The target is a DUF11 domain-containing protein from Pseudomonadota, possibly a single domain of it: MLKTTAKFAALLAAGVLSSQAFAVLPTLTADPNANNAAYNGYNTGSYNNATAQPVIASPQLTNLISGNQSVPRAPAANNAALTSRVLVSVVGRDATGQEALSPITPQTQVASGNVLEYRGYITNQGSERVRNMKVTFDIPANMELISQADLEPARARGSVDGVNFQYMPLKMNVGGVLQDVPMSQYRAVQWEIPGLGLNEVAMVKYRLRVK

Our starting design is a minibinder of 67 residues: SKLEEVYESEDGTFFLFKLDGKEAFVVDIDEDGIAVVLPFSEEGKEAWKELAKKYKIKYKFLKMKKL

Folding the sequences together gives this model.
């Protein structure tokens, strides 16, 4: 039987000890060259000699984690009381063949073709309602959107340059004909949230395929 | 019914639980040690209440903004 204090003390202690032990050292799984001390930014490893490189390289996991940490772009003006969390899961199948989500961990290995589901939770724990905020998720270079149908809420803006946003689906003019911009060209997605009251949380969701 | 922790953040402050294989709630531990809980169903909400009662956890529920 675990004592209540012991269980939640372990939660706090694990967080504190991890933070205090190393000032945000990424615990990257080694690519073959990074069994290395390069985790301190040393020998950044142009990964340039790729004749023996594994497809499930640590750089892909690093990009997934960084995308998780860099999302959302906080609303600038009134974000002191907003907190954000991003949960990333591998989309797979369970024993019955039904879709199943497996949250990723530092030990999770992902490969080209895998699909990841990102969930952003934005919480107002402040003393005032936050009016109109934008939640922006950058798409890592080694990842791509699959379908607008994966987005929740469905009404979202997209960008091909990470700066200029228009409601999805984006259009381009090809020979005088408007066509959809391929999802693979999107570099960011953005939601507008009309307001977030005290102790309210907004959830946004999208899926990326690992290139 | 079986309540399982299926995710814990690296700093140990954010958790996802499943109840009978379905996502039940997420929990964020604030700076004061209070659990800030978003249930995904009524079953998940009740499962959290049982857990919190058993371990005497201080908590509050969040309300999902419908978009």

The site centres on a sheet, where target Arg85 and Arg119 offer positive charges beside the less polar Leu87 and Tyr121. The binder's tail pairs, backbone to backbone, with target Asn199 and Val201, and a target helix presents hydrophobic Phe8 and Leu11.

Every complex we discuss is a model, and every outcome a prediction drawn from such models, not a measurement. Each mutant of the binder is built from, and compared with, the best design so far, which we call the incumbent.

## Mutant 1

We begin with Y7M and E23F, and the mutant ranks worse. Tyr7, on the binder's first strand, rests against target Leu87 and Pro103; methionine keeps only Leu87. On the third strand, binder Glu23 gives up its salt bridge to target Arg119, and phenylalanine finds no lasting partner. Either loss could matter, and the binder also shifts.

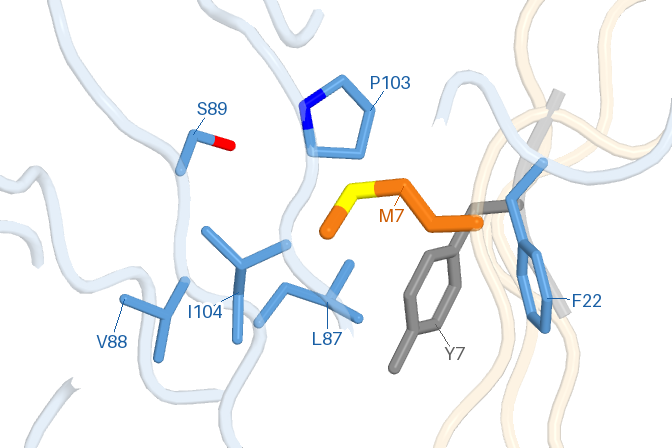
Y7M near target Leu87 and Pro103, with the old binder overlaid on the new pose; old side chains are gray, new ones orange and target residues blue. These views use one predicted model apiece and draw its polar contacts as dashes; the text follows the consensus of the predictions, so the two can differ.

## Mutant 2

Next come two loop changes, I57E and M64R, whose predicted effect is strongly negative. In the incumbent, Ile57 lies against target Phe8, and Met64 against target Val201 and Met203. Charges probably suit those greasy surfaces poorly, but the mutant cannot be placed reliably, so its contacts are unknown.

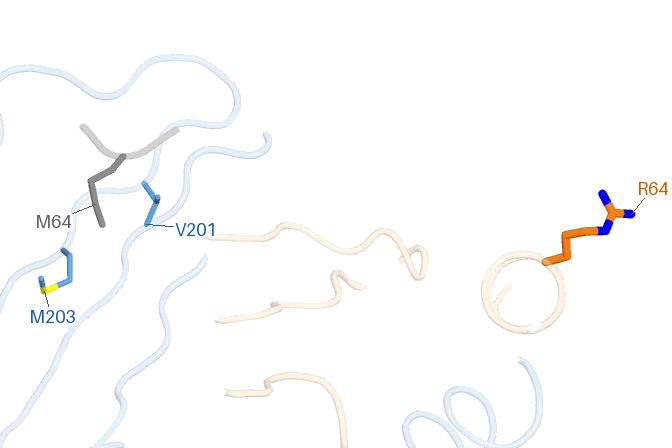
M64R beside target Val201 and Met203, with the mutant laid onto the earlier design's pose.

## Mutant 3

With D11V and F14W, the design ranks worse. The binder's loop loses Asp11, a negative charge just within reach of target Arg85. On the second strand, tryptophan keeps phenylalanine's contacts with target Arg85 and Tyr121 and adds Val86. However, the binder sits differently, perhaps to accommodate the larger ring.

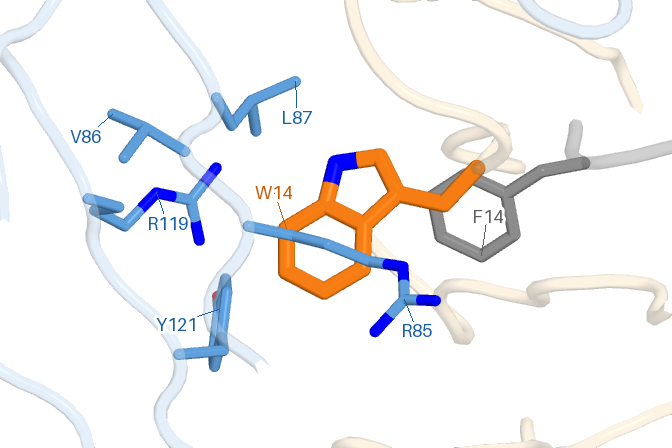
F14W among target Arg85, Val86 and Tyr121.

## Mutant 4

E8Y with G12A leaves the ranking about level. Neither original residue has a lasting contact. The new first-strand tyrosine meets target Lys7, the loop alanine grazes target Leu11 and Leu25, and the shifted binder gains contacts with target Thr5 and Phe8. Notice that touching more of the target need not improve a design.

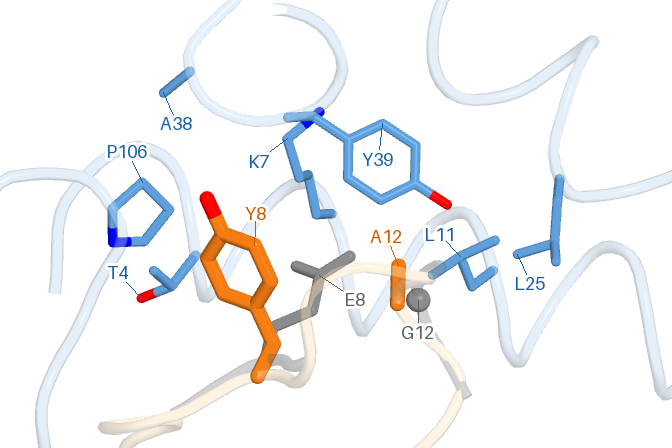
E8Y and G12A with target Lys7, Leu11 and Leu25, the old binder overlaid on the new pose.

## Mutant 5

The predicted effect of D11R and K56A, both in loops, is negative. Binder position 56 has no steady partner before or after. Arginine at 11 leaves the vicinity of target Arg85, and binder Thr13 loses its hydrogen bond to that residue. Both replacements of Asp11 so far remove an acid, which may be useful near that positive charge.

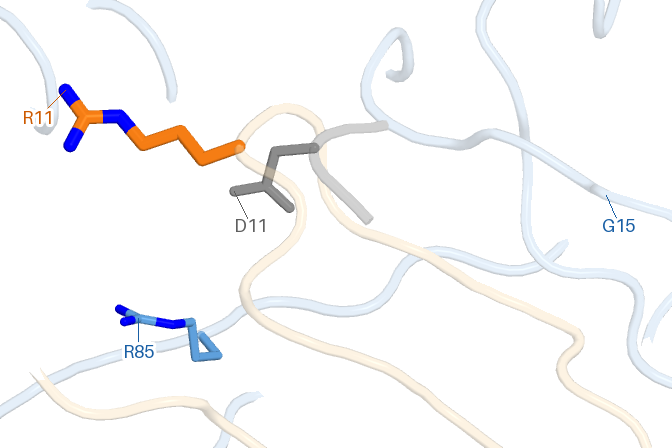
D11R with target Gly15 and Arg85.

## Mutant 6

Now take D28N and K65R, which together are roughly neutral. On the binder's third strand, Asn28 replaces the salt bridge to target Arg85 with a hydrogen bond and packing, while binder Asp11 takes up a bridge to it, possibly compensating. In the tail, Arg65 adds a hydrogen bond to the backbone of target Gly195, but remains a positive charge near target Arg129.

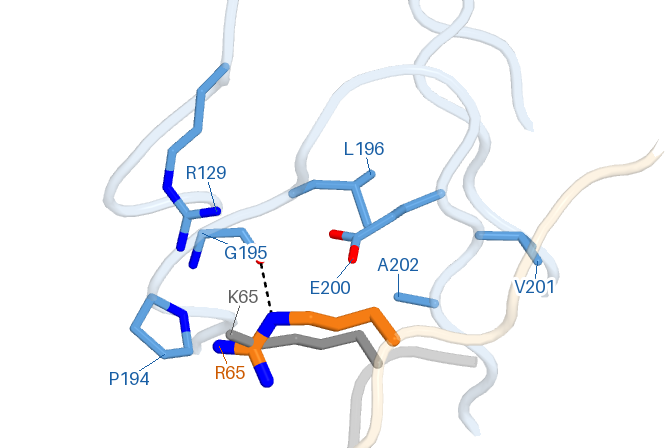
K65R near target Arg129, Gly195 and Val201.

## Mutant 7

The combination E8A, V26L and I34T ranks better. Binder Val26, on the third strand, only brushes target Tyr121; leucine, a carbon longer, settles against it, although binder Phe14 loses its own contact there. Binder positions 8 and 34 have no steady partners either way. Leucine's reach is a plausible explanation, though it is not tested alone. All three changes pass into the new incumbent.

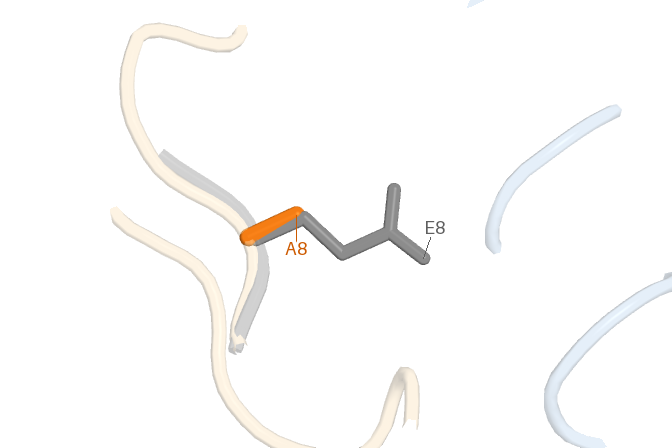
E8A, with the old binder overlaid on the new pose and no target residue close enough to draw.

## Mutant 8

F14Y, L16V and D30N give a mutant that ranks far worse. On the binder's second strand, Tyr14 hydrogen-bonds to the backbone of target Val86, and both it and Val16 lean on target Leu87. Binder Asn30 merely skims target Arg73. Meanwhile, binder Thr13 loses its hydrogen bond to target Arg85, so the new contacts may come at the expense of a better arrangement.

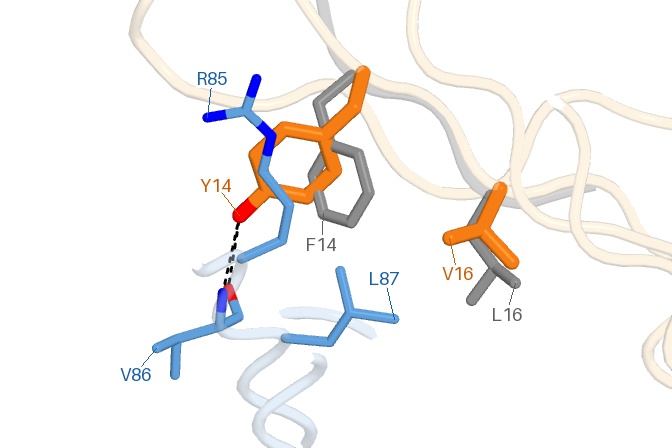
F14Y and L16V with target Arg85, Val86 and Leu87, the old binder overlaid on the new pose.

## Mutant 9

For A8I and V36N, the predicted effect is positive. Where alanine had no steady partner, binder Ile8 reaches from the first strand to target Leu12 and Leu17. On the fourth strand, Asn36 loosens valine's contact with target Gln125. Burying a branched hydrophobic side chain against leucines seems the likelier benefit, but we cannot separate the changes. Both are carried forward in the incumbent.

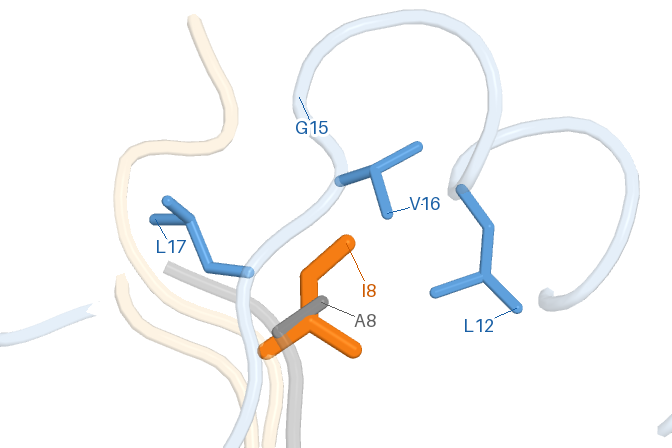
A8I beside target Leu12 and Leu17.

## Mutant 10

T34I and G44A make little difference to the ranking. Neither position, on the binder's fourth strand and helix respectively, engages the target before or after. Since this restores the original isoleucine, it suggests that I34T contributed little to the earlier gain.

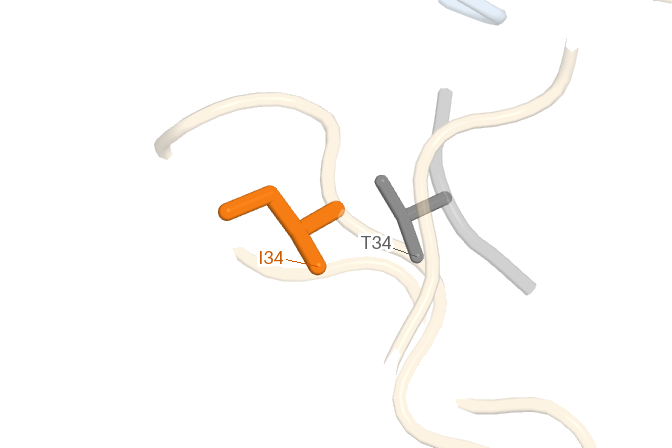
T34I, with no target residue near enough to draw.

## Mutant 11

Put two lysines on the first strand, Y7K and I8K, and the design ranks worse. Binder Lys7 retains the contacts with target Leu87 and Pro103, and adds a hydrogen bond to the backbone of target Ile104. Binder Lys8, however, abandons target Leu12 and Leu17, consistent with that patch preferring a hydrophobic partner.

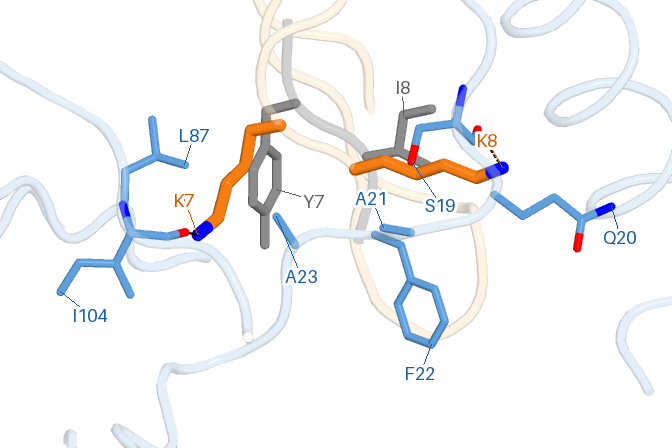
Y7K and I8K near target Gln20, Phe22, Leu87 and Ile104.

## Mutant 12

E5K and F40Y have a negative predicted effect. The binder's loop gains a hydrogen bond from Tyr40 to target Tyr121, while the reversed charge at position 5 stays peripheral. As the binder shifts, its Phe15 leaves target Phe8 and its Leu51 leaves target Leu11. That lost packing may outweigh the new bond.

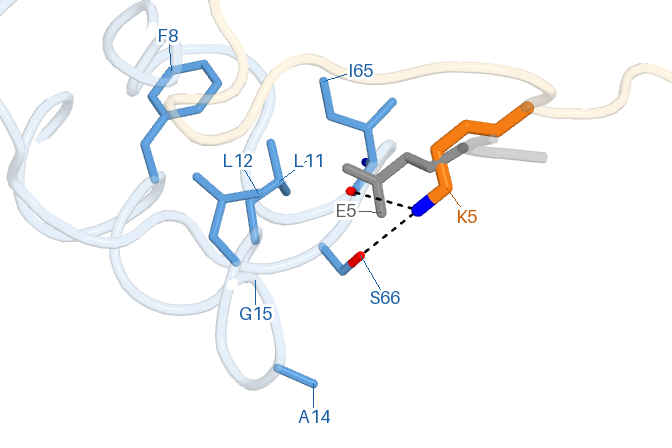
E5K with target Leu12, Gly15 and Ser66.

## Mutant 13

Here we have T13I, F15W and L67E, and the mutant ranks worse. Binder Ile13 lacks the hydroxyl to bond with target Arg85. Tryptophan at 15 loses phenylalanine's hold on target Phe8 and Leu12, and glutamate at the binder's tip loses leucine's on target Pro153 and Ile193. Any of these could be responsible.

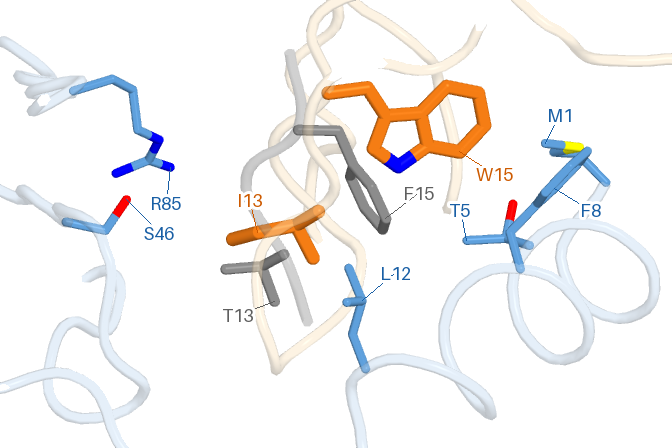
F15W and T13I with target Phe8, Leu12 and Arg85.

## Mutant 14

V6L paired with Y7M ranks worse. On the binder's first strand, Leu6 makes fuller contact with target Pro103, and Met7 keeps both of tyrosine's partners. These local contacts do not explain the decline, though farther away binder Leu51 parts from target Leu11.

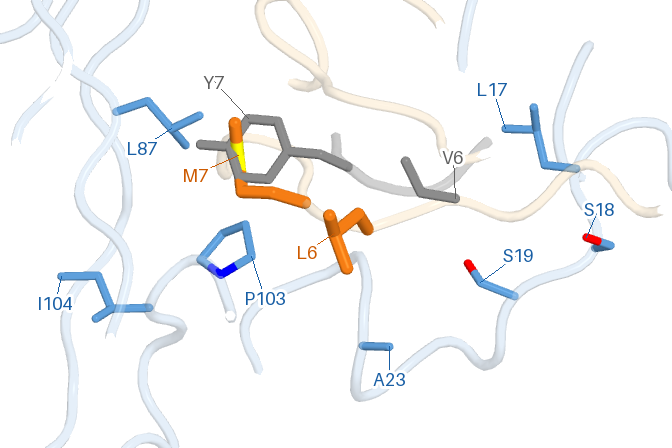
Y7M and V6L near target Leu87 and Pro103.

## Mutant 15

With E5L, I29S and K56R, the ranking is essentially unchanged. Binder Leu5 finds target Val16, serine at 29 still touches target Phe8 as isoleucine did, and position 56 loses a faint contact with target Lys7. These positions may be tolerant, or their effects may cancel. We keep the incumbent.

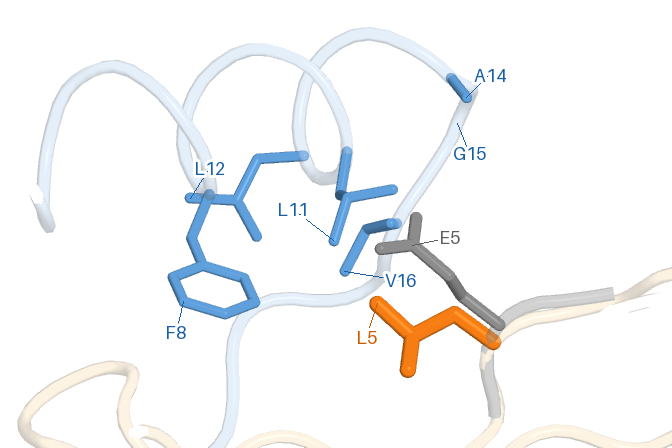
E5L near target Leu12, Gly15 and Val16.

## Mutant 16

The prediction for E10F, F15L and Y55H is negative. Binder Phe10 gives its loop a new foothold around target Ile104 and Pro106, Leu15 trades target Leu12 for Leu17, and His55, on the binder's helix, bonds to the backbone of target Ala14. But binder Tyr7 loses target Leu87, and Thr13 its bond to target Arg85. The new contacts may pull the binder off established ones.

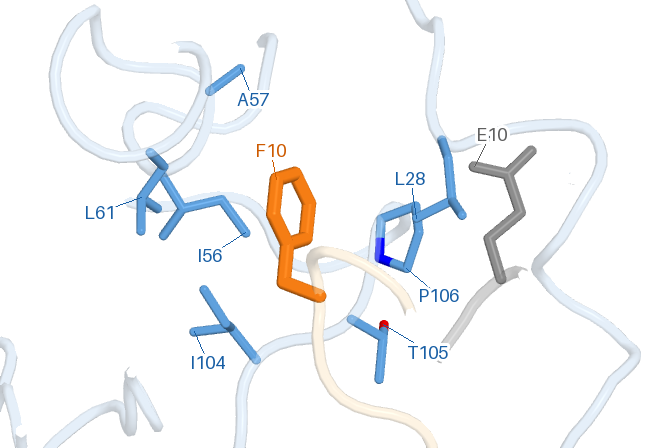
E10F by target Ile56, Ile104, Thr105 and Pro106, the old binder overlaid on the new pose.

## Mutant 17

Together, F15Y, L38R and K56Y rank far worse. Binder Leu38, on the fourth strand, spans target Tyr121 and Val201; arginine keeps only Val201 and brings a charge to a largely hydrophobic spot. Binder Tyr15 holds target Phe8 but loses Leu12, and tyrosine at 56 finds no partner. Disturbing two hydrophobic patches at once could explain the large drop.

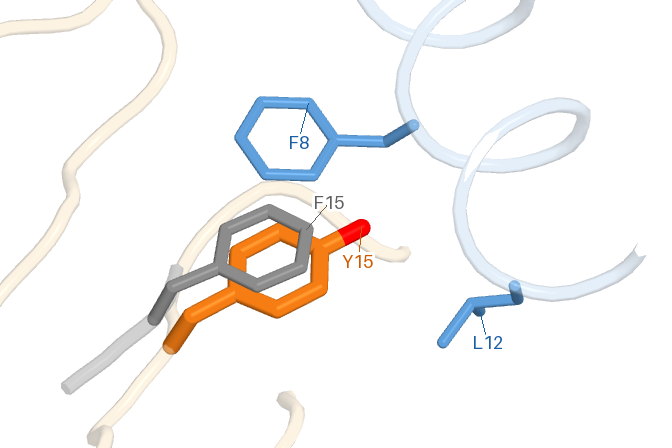
F15Y beside target Phe8 and Leu12.

## Mutant 18

For Y7V, S9L and L62F, the predicted effect is negative. The short valine no longer reaches target Leu87 and Pro103, and binder position 9 remains marginal. In the tail, Phe62 adds contacts with target Gln125 and Glu200, but binder Lys60 loses its hydrogen bond to target Asn199. The extra bulk apparently fails to repay these losses.

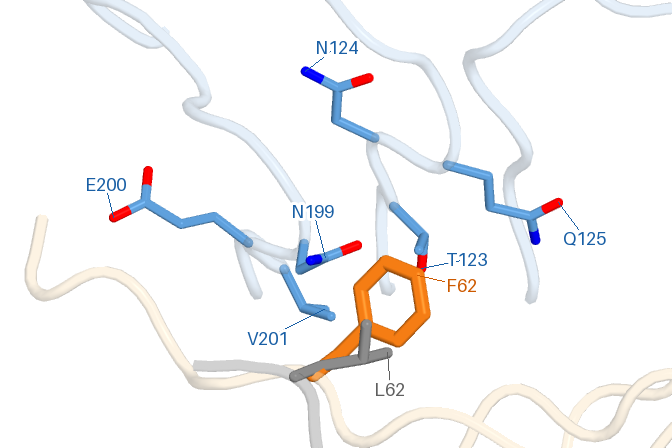
L62F among target Thr123, Gln125, Asn199 and Val201.

## What this target wants

The best design overall is mutant 9, which differs from the start by E8I, V26L, I34T and V36N. It ranks far better than the starting design, and its interface is predicted with confidence.

Its sequence is: SKLEEVYISEDGTFFLFKLDGKEAFLVDIDEDGTANVLPFSEEGKEAWKELAKKYKIKYKFLKMKKL

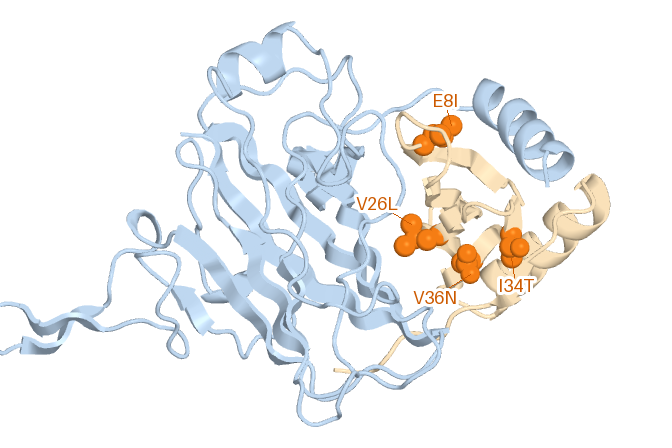
The whole final complex, with the target pale blue, the binder pale orange and side chains that differ from the start as orange spheres.

The predictions favor well-fitted hydrophobic side chains on two surfaces. On the sheet side, binder Leu26 and Leu38 cover target Tyr121, while binder Tyr7 spans target Leu87 and Pro103. Around the target's helix, binder Ile8, Phe15 and Leu51 meet target Phe8, Leu11, Leu12 and Leu17.

They also favor polar partners for the arginines: binder Thr13 and Asp28 for target Arg85, with binder Phe14 alongside, and binder Glu23 for target Arg119. Asparagine appears tolerable at 28. The binder's tail pairs its backbone with the target through Lys63 and Lys65, flanked by hydrophobic Leu62, Met64 and Leu67.

Because the changes come in groups, our cautions are inferences. The predictions disfavor charges at hydrophobic contacts such as binder positions 8, 38, 64 and 67, replacing the rings at 7, 14 and 15, and gaining new contacts at the cost of those already holding the binder in place.